The target is a bacterial transcription factor of the ArsR/SmtB family.

Target sequence: MKELLNYTAAINDEVRLQLLAFLHLHKKLCVCELCESFNMIQSRISRHLKILKNANLLISTRNKAYIYYEINYENKHINVFLSLINDFDLKLPKLKKIECKD

Starting nanobody, numbered sequentially along the chain: QVQLVESGGGSVQAGGSLRLSCAASGYTSRIKILGWFRQAPGKEREGVAALVKNSDTTYYADSVKGRFTVSLDNAKNTVYLQMNSLKPEDTALYYCAAYNWLTPHPLDKSKVDYWGQGTQVTVSA

Modelled complex:
Amino acid sequence: MKELLNYTAAINDEVRLQLLAFLHLHKKLCVCELCESFNMIQSRISRHLKILKNANLLISTRNKAYIYYEINYENKHINVFLSLINDFDLKLPKLKKIECKD
Amino acid sequence: QVQLVESGGGSVQAGGSLRLSCAASGYTSRIKILGWFRQAPGKEREGVAALVKNSDTTYYADSVKGRFTVSLDNAKNTVYLQMNSLKPEDTALYYCAAYNWLTPHPLDKSKVDYWGQGTQVTVSA
Repeated sequence: MKELLNYTAAINDEVRLQLLAFLHLHKKLCVCELCESFNMIQSRISRHLKILKNANLLISTRNKAYIYYEINYENKHINVFLSLINDFDLKLPKLKKIECKD
Repeated sequence: QVQLVESGGGSVQAGGSLRLSCAASGYTSRIKILGWFRQAPGKEREGVAALVKNSDTTYYADSVKGRFTVSLDNAKNTVYLQMNSLKPEDTALYYCAAYNWLTPHPLDKSKVDYWGQGTQVTVSA
């Protein structure tokens, strides 16, 4: 029961639902690209990403000064949540690709 | 339960242009991606272009990038393929395709849920 409540709390937010669909569509992205694409400040995007990561829905990697996020496809429940999101008309922003390399 | 009807195919000389249309009807609310594939005689069907519905995201095969443009009239559920600078190697049967699921592989024919009947494009030298 605790694990299920952690999942539902993590996805009970429109931005976090959009982030899951966005990362499923565009694969691995850095925090800067997510900030630009969603037109949100870094502290807000990072909080959303941390909540999703702590629920094991995302994984992160660091490459020098940049943190990248992607869907955790090893999570046995991820496809249920992605399928649920797909059943609704969720609008996504355009990807704003920027250089996140050193 | 989704019908895809292509139009706009035909014959044109190299360097010419054609615009393909695909009208989607039926249960279209589940469609997430609309796109175009093509199949030349004796070859496998290959992805050409795709557009994610409710987003500005588009995808193109390298062989058509810069020459072809996919667009959507969301009100009519009609996807278009503007084909410019046509070459003889673009000669193929062009199929409209629809996907019920978001995918990072929008030019992968194995992900397609619905196909149109195809419209022939012939480009003479």

The structures and binding effects described here may be plausible, but all are computed and none is measured.

The first variant combines N54S, D56E and T57D in CDR2 and is expected to be a stronger binder than the starting design, which has no reliable placement on the target. The new D57 lies against target H26 and K94 and hydrogen-bonds to H26 and the L95 backbone. S54 only grazes target L90 and L92, as E56 does K94. The contacts suggest that D57 matters most, but its effect is not isolated. This variant becomes the reference, the design on which further mutations are made.

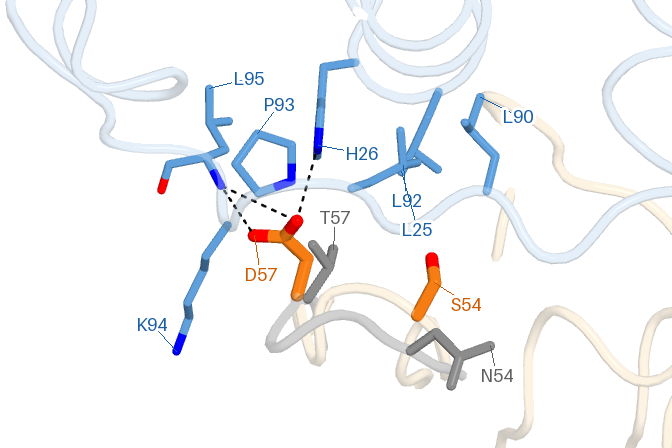
T57D and N54S near target H26, L92, K94 and L95, with old side chains in gray, new ones in orange and target residues in blue. Each close-up shows one of several predicted models, with close polar atoms joined by dashes; the text follows the consensus of the predictions, so the two can differ.

K32W, S54W and W101Q together give a large predicted loss. In the reference, K32 hydrogen-bonds to the target backbone at N86 and F88, and W101 rests against target S83 and N86. The variant has no dependable binding mode. Tryptophan probably cannot reproduce the bonds of the lysine amine, though either of the other mutations could also be responsible.

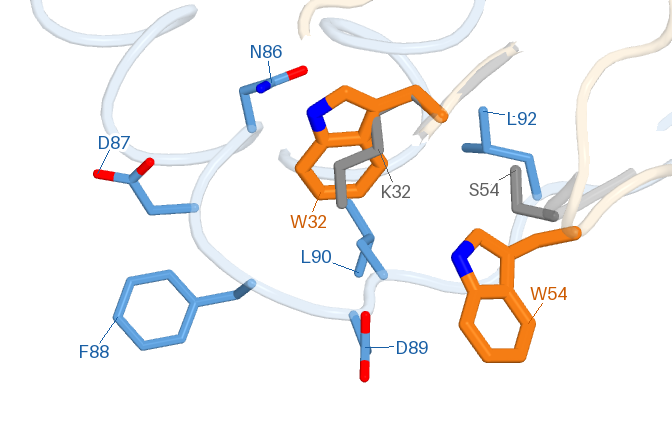
K32W and S54W overlaid on the reference pose, near target N86, F88, L90 and L92.

L102F, in CDR3, is predicted to be beneficial. The leucine contributes backbone hydrogen bonds to target H24 and N86. The phenylalanine keeps the bond to N86 and settles against target A21, L25 and L92, so its larger ring appears to reach a hydrophobic patch that leucine leaves unfilled.

Other contacts shift too. Binder S54 now meets target K91 and bonds to the L92 backbone, while S55 moves from target L92 to P93. The hydrogen bonds from D57 to target H26 and from the N100 backbone to target N86 disappear. L102F joins the reference.

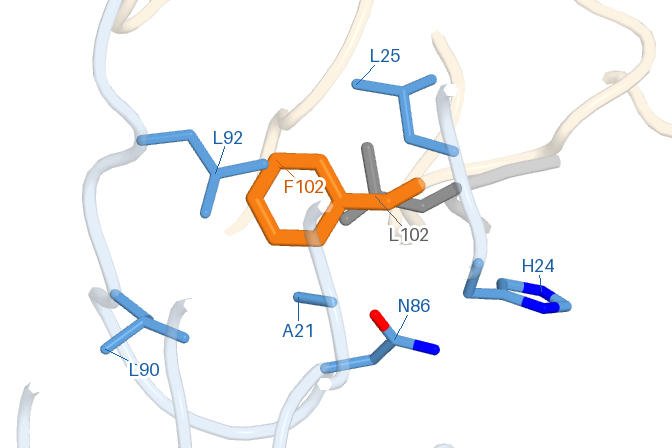
L102F among target A21, H24, L25, N86 and L92.

With D57L and F102Q, predicted binding is much weaker. The reference D57 forms a salt bridge with target K94 and a hydrogen bond to the L95 backbone, neither of which a leucine side chain can make. Glutamine, meanwhile, offers a polar amide to the hydrophobic patch. Either change could explain why the nanobody can no longer be placed reliably.

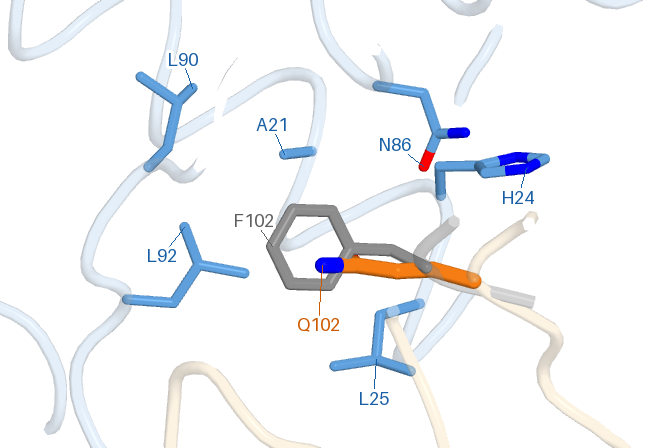
F102Q with target A21, L25 and L92.

The pair S55T and P104T is predicted to be strongly deleterious. In the reference, S55 sits against target P93 and K94, and P104 against target H24. No convincing complex emerges for the variant. An extra methyl group may crowd position 55, or losing proline may loosen CDR3.

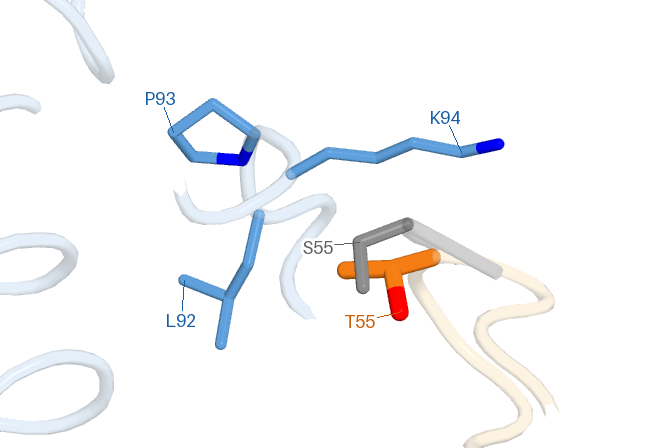
S55T beside target L92, P93 and K94.

A variant carrying R30Y, S55K and H105G is expected to be a far weaker binder. It gives up the salt bridge from CDR1 residue R30 to target D87 and puts a positive charge at position 55, next to target K94. H105 has only a marginal contact with target K27, but glycine could make CDR3 more flexible. The variant's position is uncertain, so these explanations remain inferences.

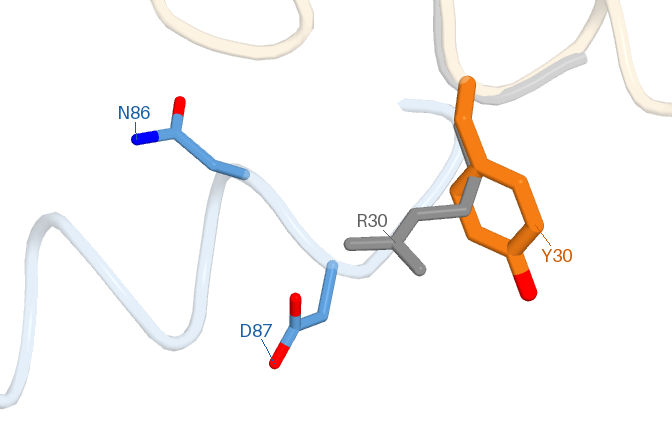
R30Y overlaid on the reference pose, beside target N86 and D87.

Pairing D57L with F102T brings a large predicted loss. The carboxylate that meets target K94 is again removed, and threonine is probably too small and polar to replace the ring against target A21, L25 and L92. No well-defined complex remains, and the two effects cannot be separated.

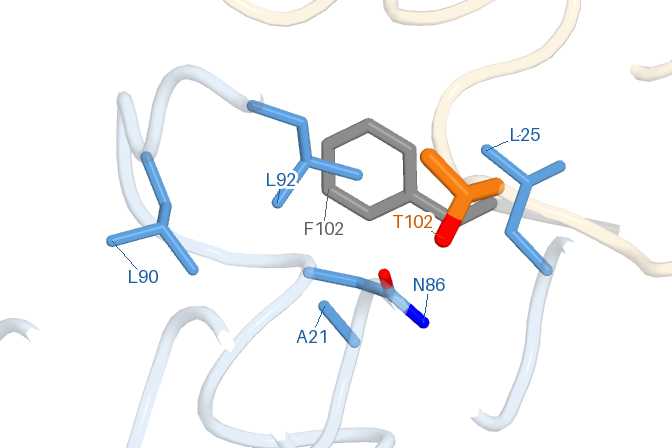
F102T overlaid on the reference pose, among target A21, L25 and L92.

I33K alone, in CDR1, makes predicted binding much weaker. I33 only brushes target L25, a contact too slight to explain why the variant loses its defined placement. The isoleucine may support the neighbouring loops, or a charge may be poorly tolerated so near the hydrophobic patch.

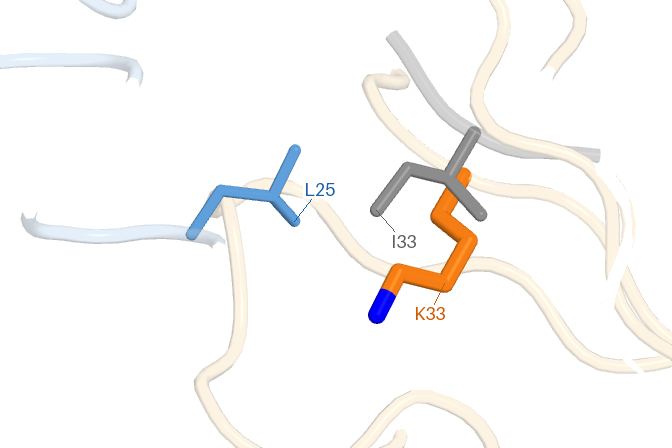
I33K next to target L25.

D57P, Y59K and P104D are predicted to be highly deleterious in combination. The reference uses D57 to hold target K94 and L95, Y59 to hydrogen-bond to target H26, and P104 to contact target H24. All three side chains change character, and proline may also distort CDR2. The variant has no trustworthy pose from which to read new contacts.

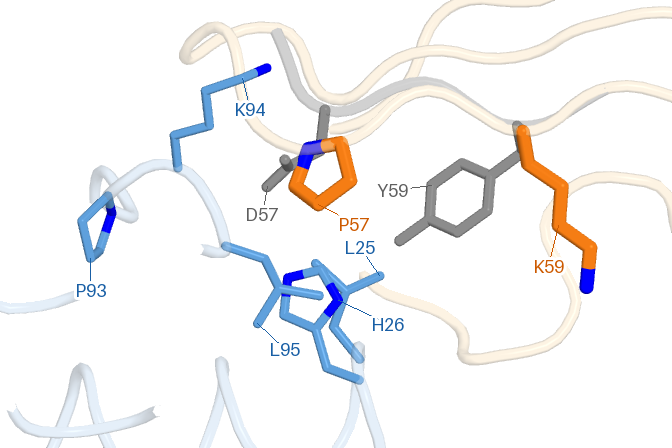
D57P and Y59K overlaid on the reference pose, near target H26, K94 and L95.

Predicted binding is far weaker with D57T, W101S and F102L. Two of these restore starting residues, removing the charge that pairs with target K94 and the ring on the hydrophobic patch, while W101S shrinks the side chain against target N86. The binding mode becomes uncertain. An earlier reference holds its pose with L102, so that reversion is unlikely to be the whole cause.

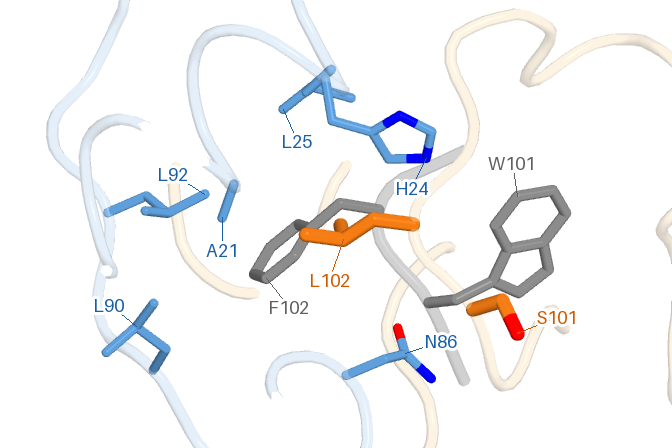
F102L and W101S with target A21, L25, N86 and L92.

D108S, in CDR3, is predicted to be neutral. Neither side chain makes a lasting contact with the target, which fits the outcome. Elsewhere, the P104 backbone gains a hydrogen bond to target K27 and D57 eases away from target H26. The mutation is not carried forward.

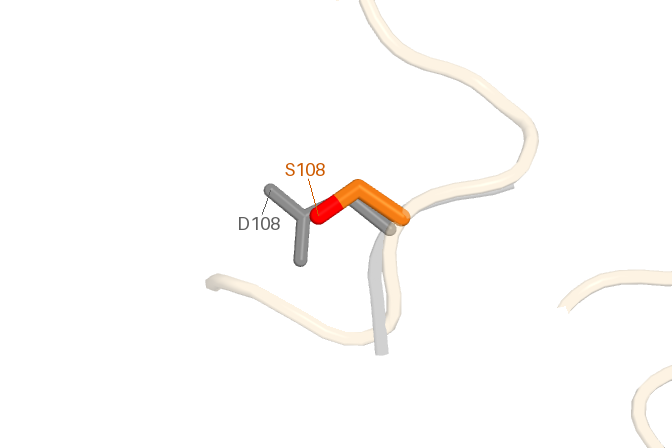
D108S, with no target residue close enough to draw.

N100L also leaves predicted binding about the same. Asparagine and leucine both merely skim target N86, suggesting that the amide at this CDR3 position contributes little. Binder D57 again loses its close fit against target H26. The reference is unchanged.

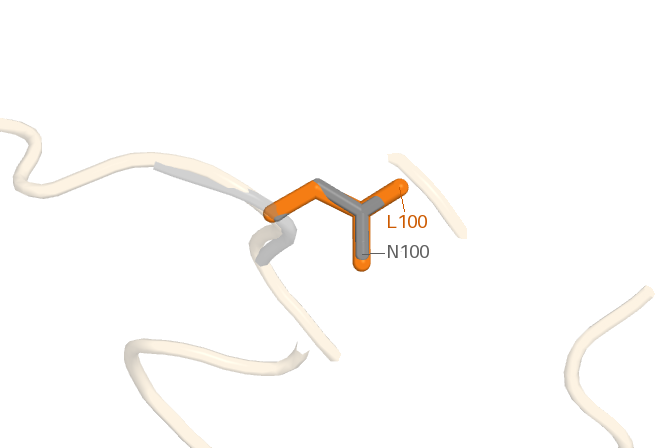
N100L, with no target residue near enough to be shown.

Combining N100L with W101K gives a predicted gain. L100 still only skims target N86, and K101 lies against N86 as the tryptophan does in the reference. Binder D57 recovers its hydrogen bond to target H26, while F102 loses its contact with target L25.

Since N100L is neutral alone, the gain points to W101K, at least alongside L100. A flexible, charged side chain may suit this polar spot better than a bulky ring, but no new salt bridge appears and the contacts do not settle the reason. Both mutations enter the reference.

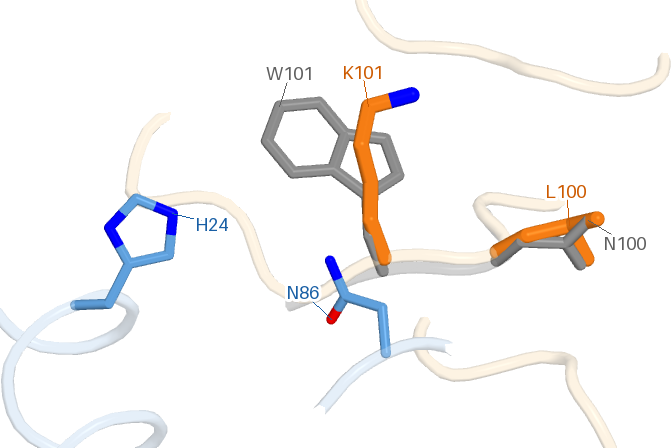
W101K and N100L near target H24 and N86.

F102N by itself is expected to produce a much weaker binder. The reference ring contacts target A21 and L92, and the residue's backbone bonds to target H24 and N86. Asparagine could in principle keep those backbone bonds, yet no reliable complex is found. This single mutation suggests that the hydrophobic side chain itself anchors the loop.

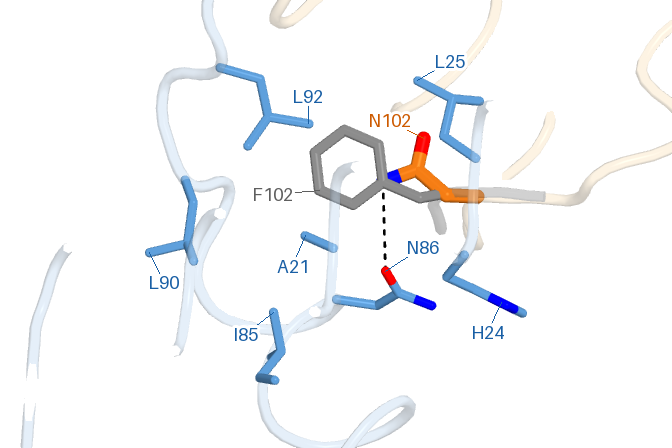
F102N among target A21, H24, N86 and L92.

A large predicted loss follows from R30S, E56D and F102L. S30 lacks the salt bridge to target D87, and D56 only grazes target K94, to which E56 makes a backbone hydrogen bond. L102 keeps both backbone bonds but not the contacts with target A21 and L92. Binder S54 also lets go of target K91 and L92, and D57 loses its salt bridge. New contacts from S55 to target L92 and from the L100 backbone to target N86 apparently do not compensate.

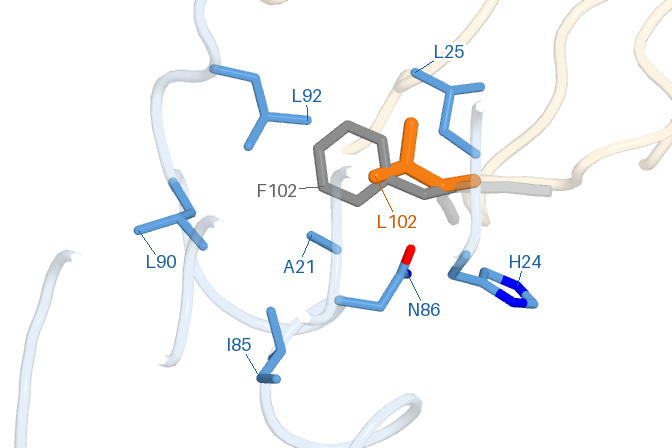
F102L with target A21, H24, N86 and L92.

The variant with D57E, Y59L and F102L is expected to be a far weaker binder. E57 still hydrogen-bonds to target H26 and the L95 backbone, but lacks aspartate's snug fit and its salt bridge with target K94, so charge alone may not suffice. L59 has no hydroxyl to bond to target H26, and L102 again keeps only its backbone bonds. Hydrogen bonds from S54 and E56 to target L92 and K94 also vanish. No single mutation can be assigned the loss.

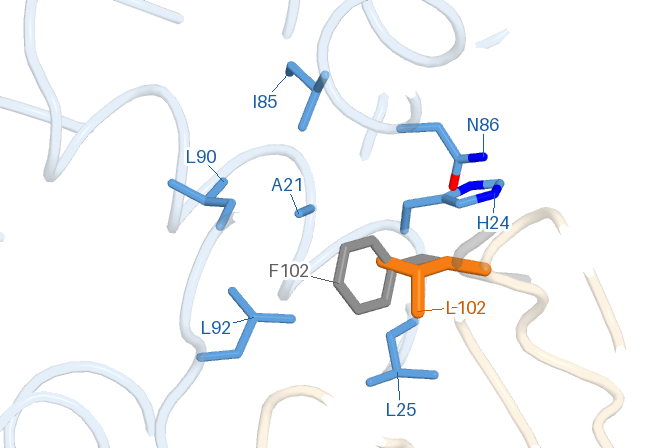
F102L beside target A21, L25, N86 and L92.

F102T with T103Y is predicted to be strongly deleterious. The ring against target A21 and L92 is removed, and another is added at position 103, where threonine makes only glancing contact with target H24 and L25. The variant has no clear placement, suggesting that an aromatic residue one position along cannot stand in for F102.

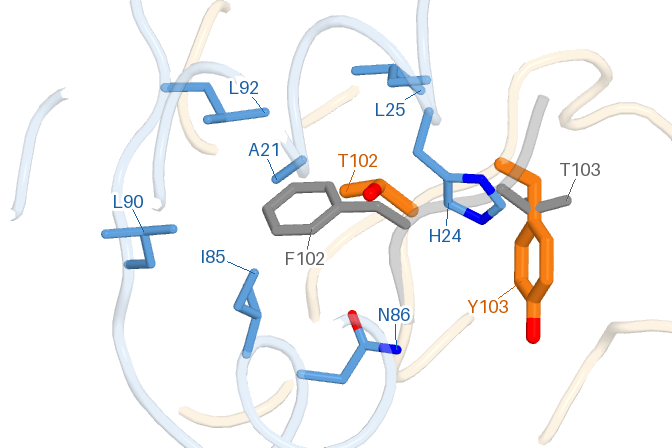
F102T and T103Y overlaid on the reference pose, near target A21, H24, L25 and L92.

The best design overall carries N54S, D56E, T57D, N100L, W101K and L102F. It has a confidently modelled interface and is expected to be a far stronger binder than the starting nanobody.

Final sequence: QVQLVESGGGSVQAGGSLRLSCAASGYTSRIKILGWFRQAPGKEREGVAALVKSSEDTYYADSVKGRFTVSLDNAKNTVYLQMNSLKPEDTALYYCAAYLKFTPHPLDKSKVDYWGQGTQVTVSA

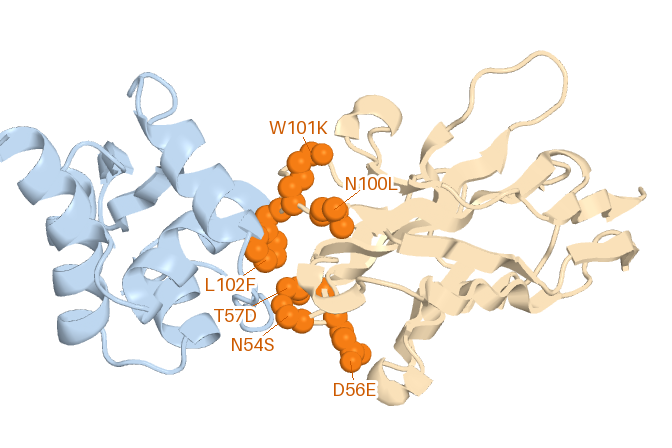
The whole final complex, with the target in pale blue, the binder in pale orange and side chains that differ from the start as orange spheres.

The predictions favor a binder with two anchors. The better supported is phenylalanine at 102, with its ring against target A21 and L92 and its backbone bonded to target H24 and N86. The other, only ever changed alongside other positions, is aspartate at 57, which engages target H26, K94 and L95.

Around these, the favored design has basic side chains at 30, 32 and 101 facing target N86 to F88, and tyrosine at 59 bonding to target H26. Small serines at 54 and 55 and the backbone of E56 follow the target loop from K91 to K94. V52 adds a nonpolar contact with target L25, and P104 meets target H24 and K27. Binder positions 100 and 108 tolerate the mutations tried.

The predictions argue against smaller or polar residues at 102 and against lysine at 33. On the less direct evidence of combined mutations, they also disfavor replacing R30, K32, D57, Y59 or P104, or enlarging the serines at 54 and 55.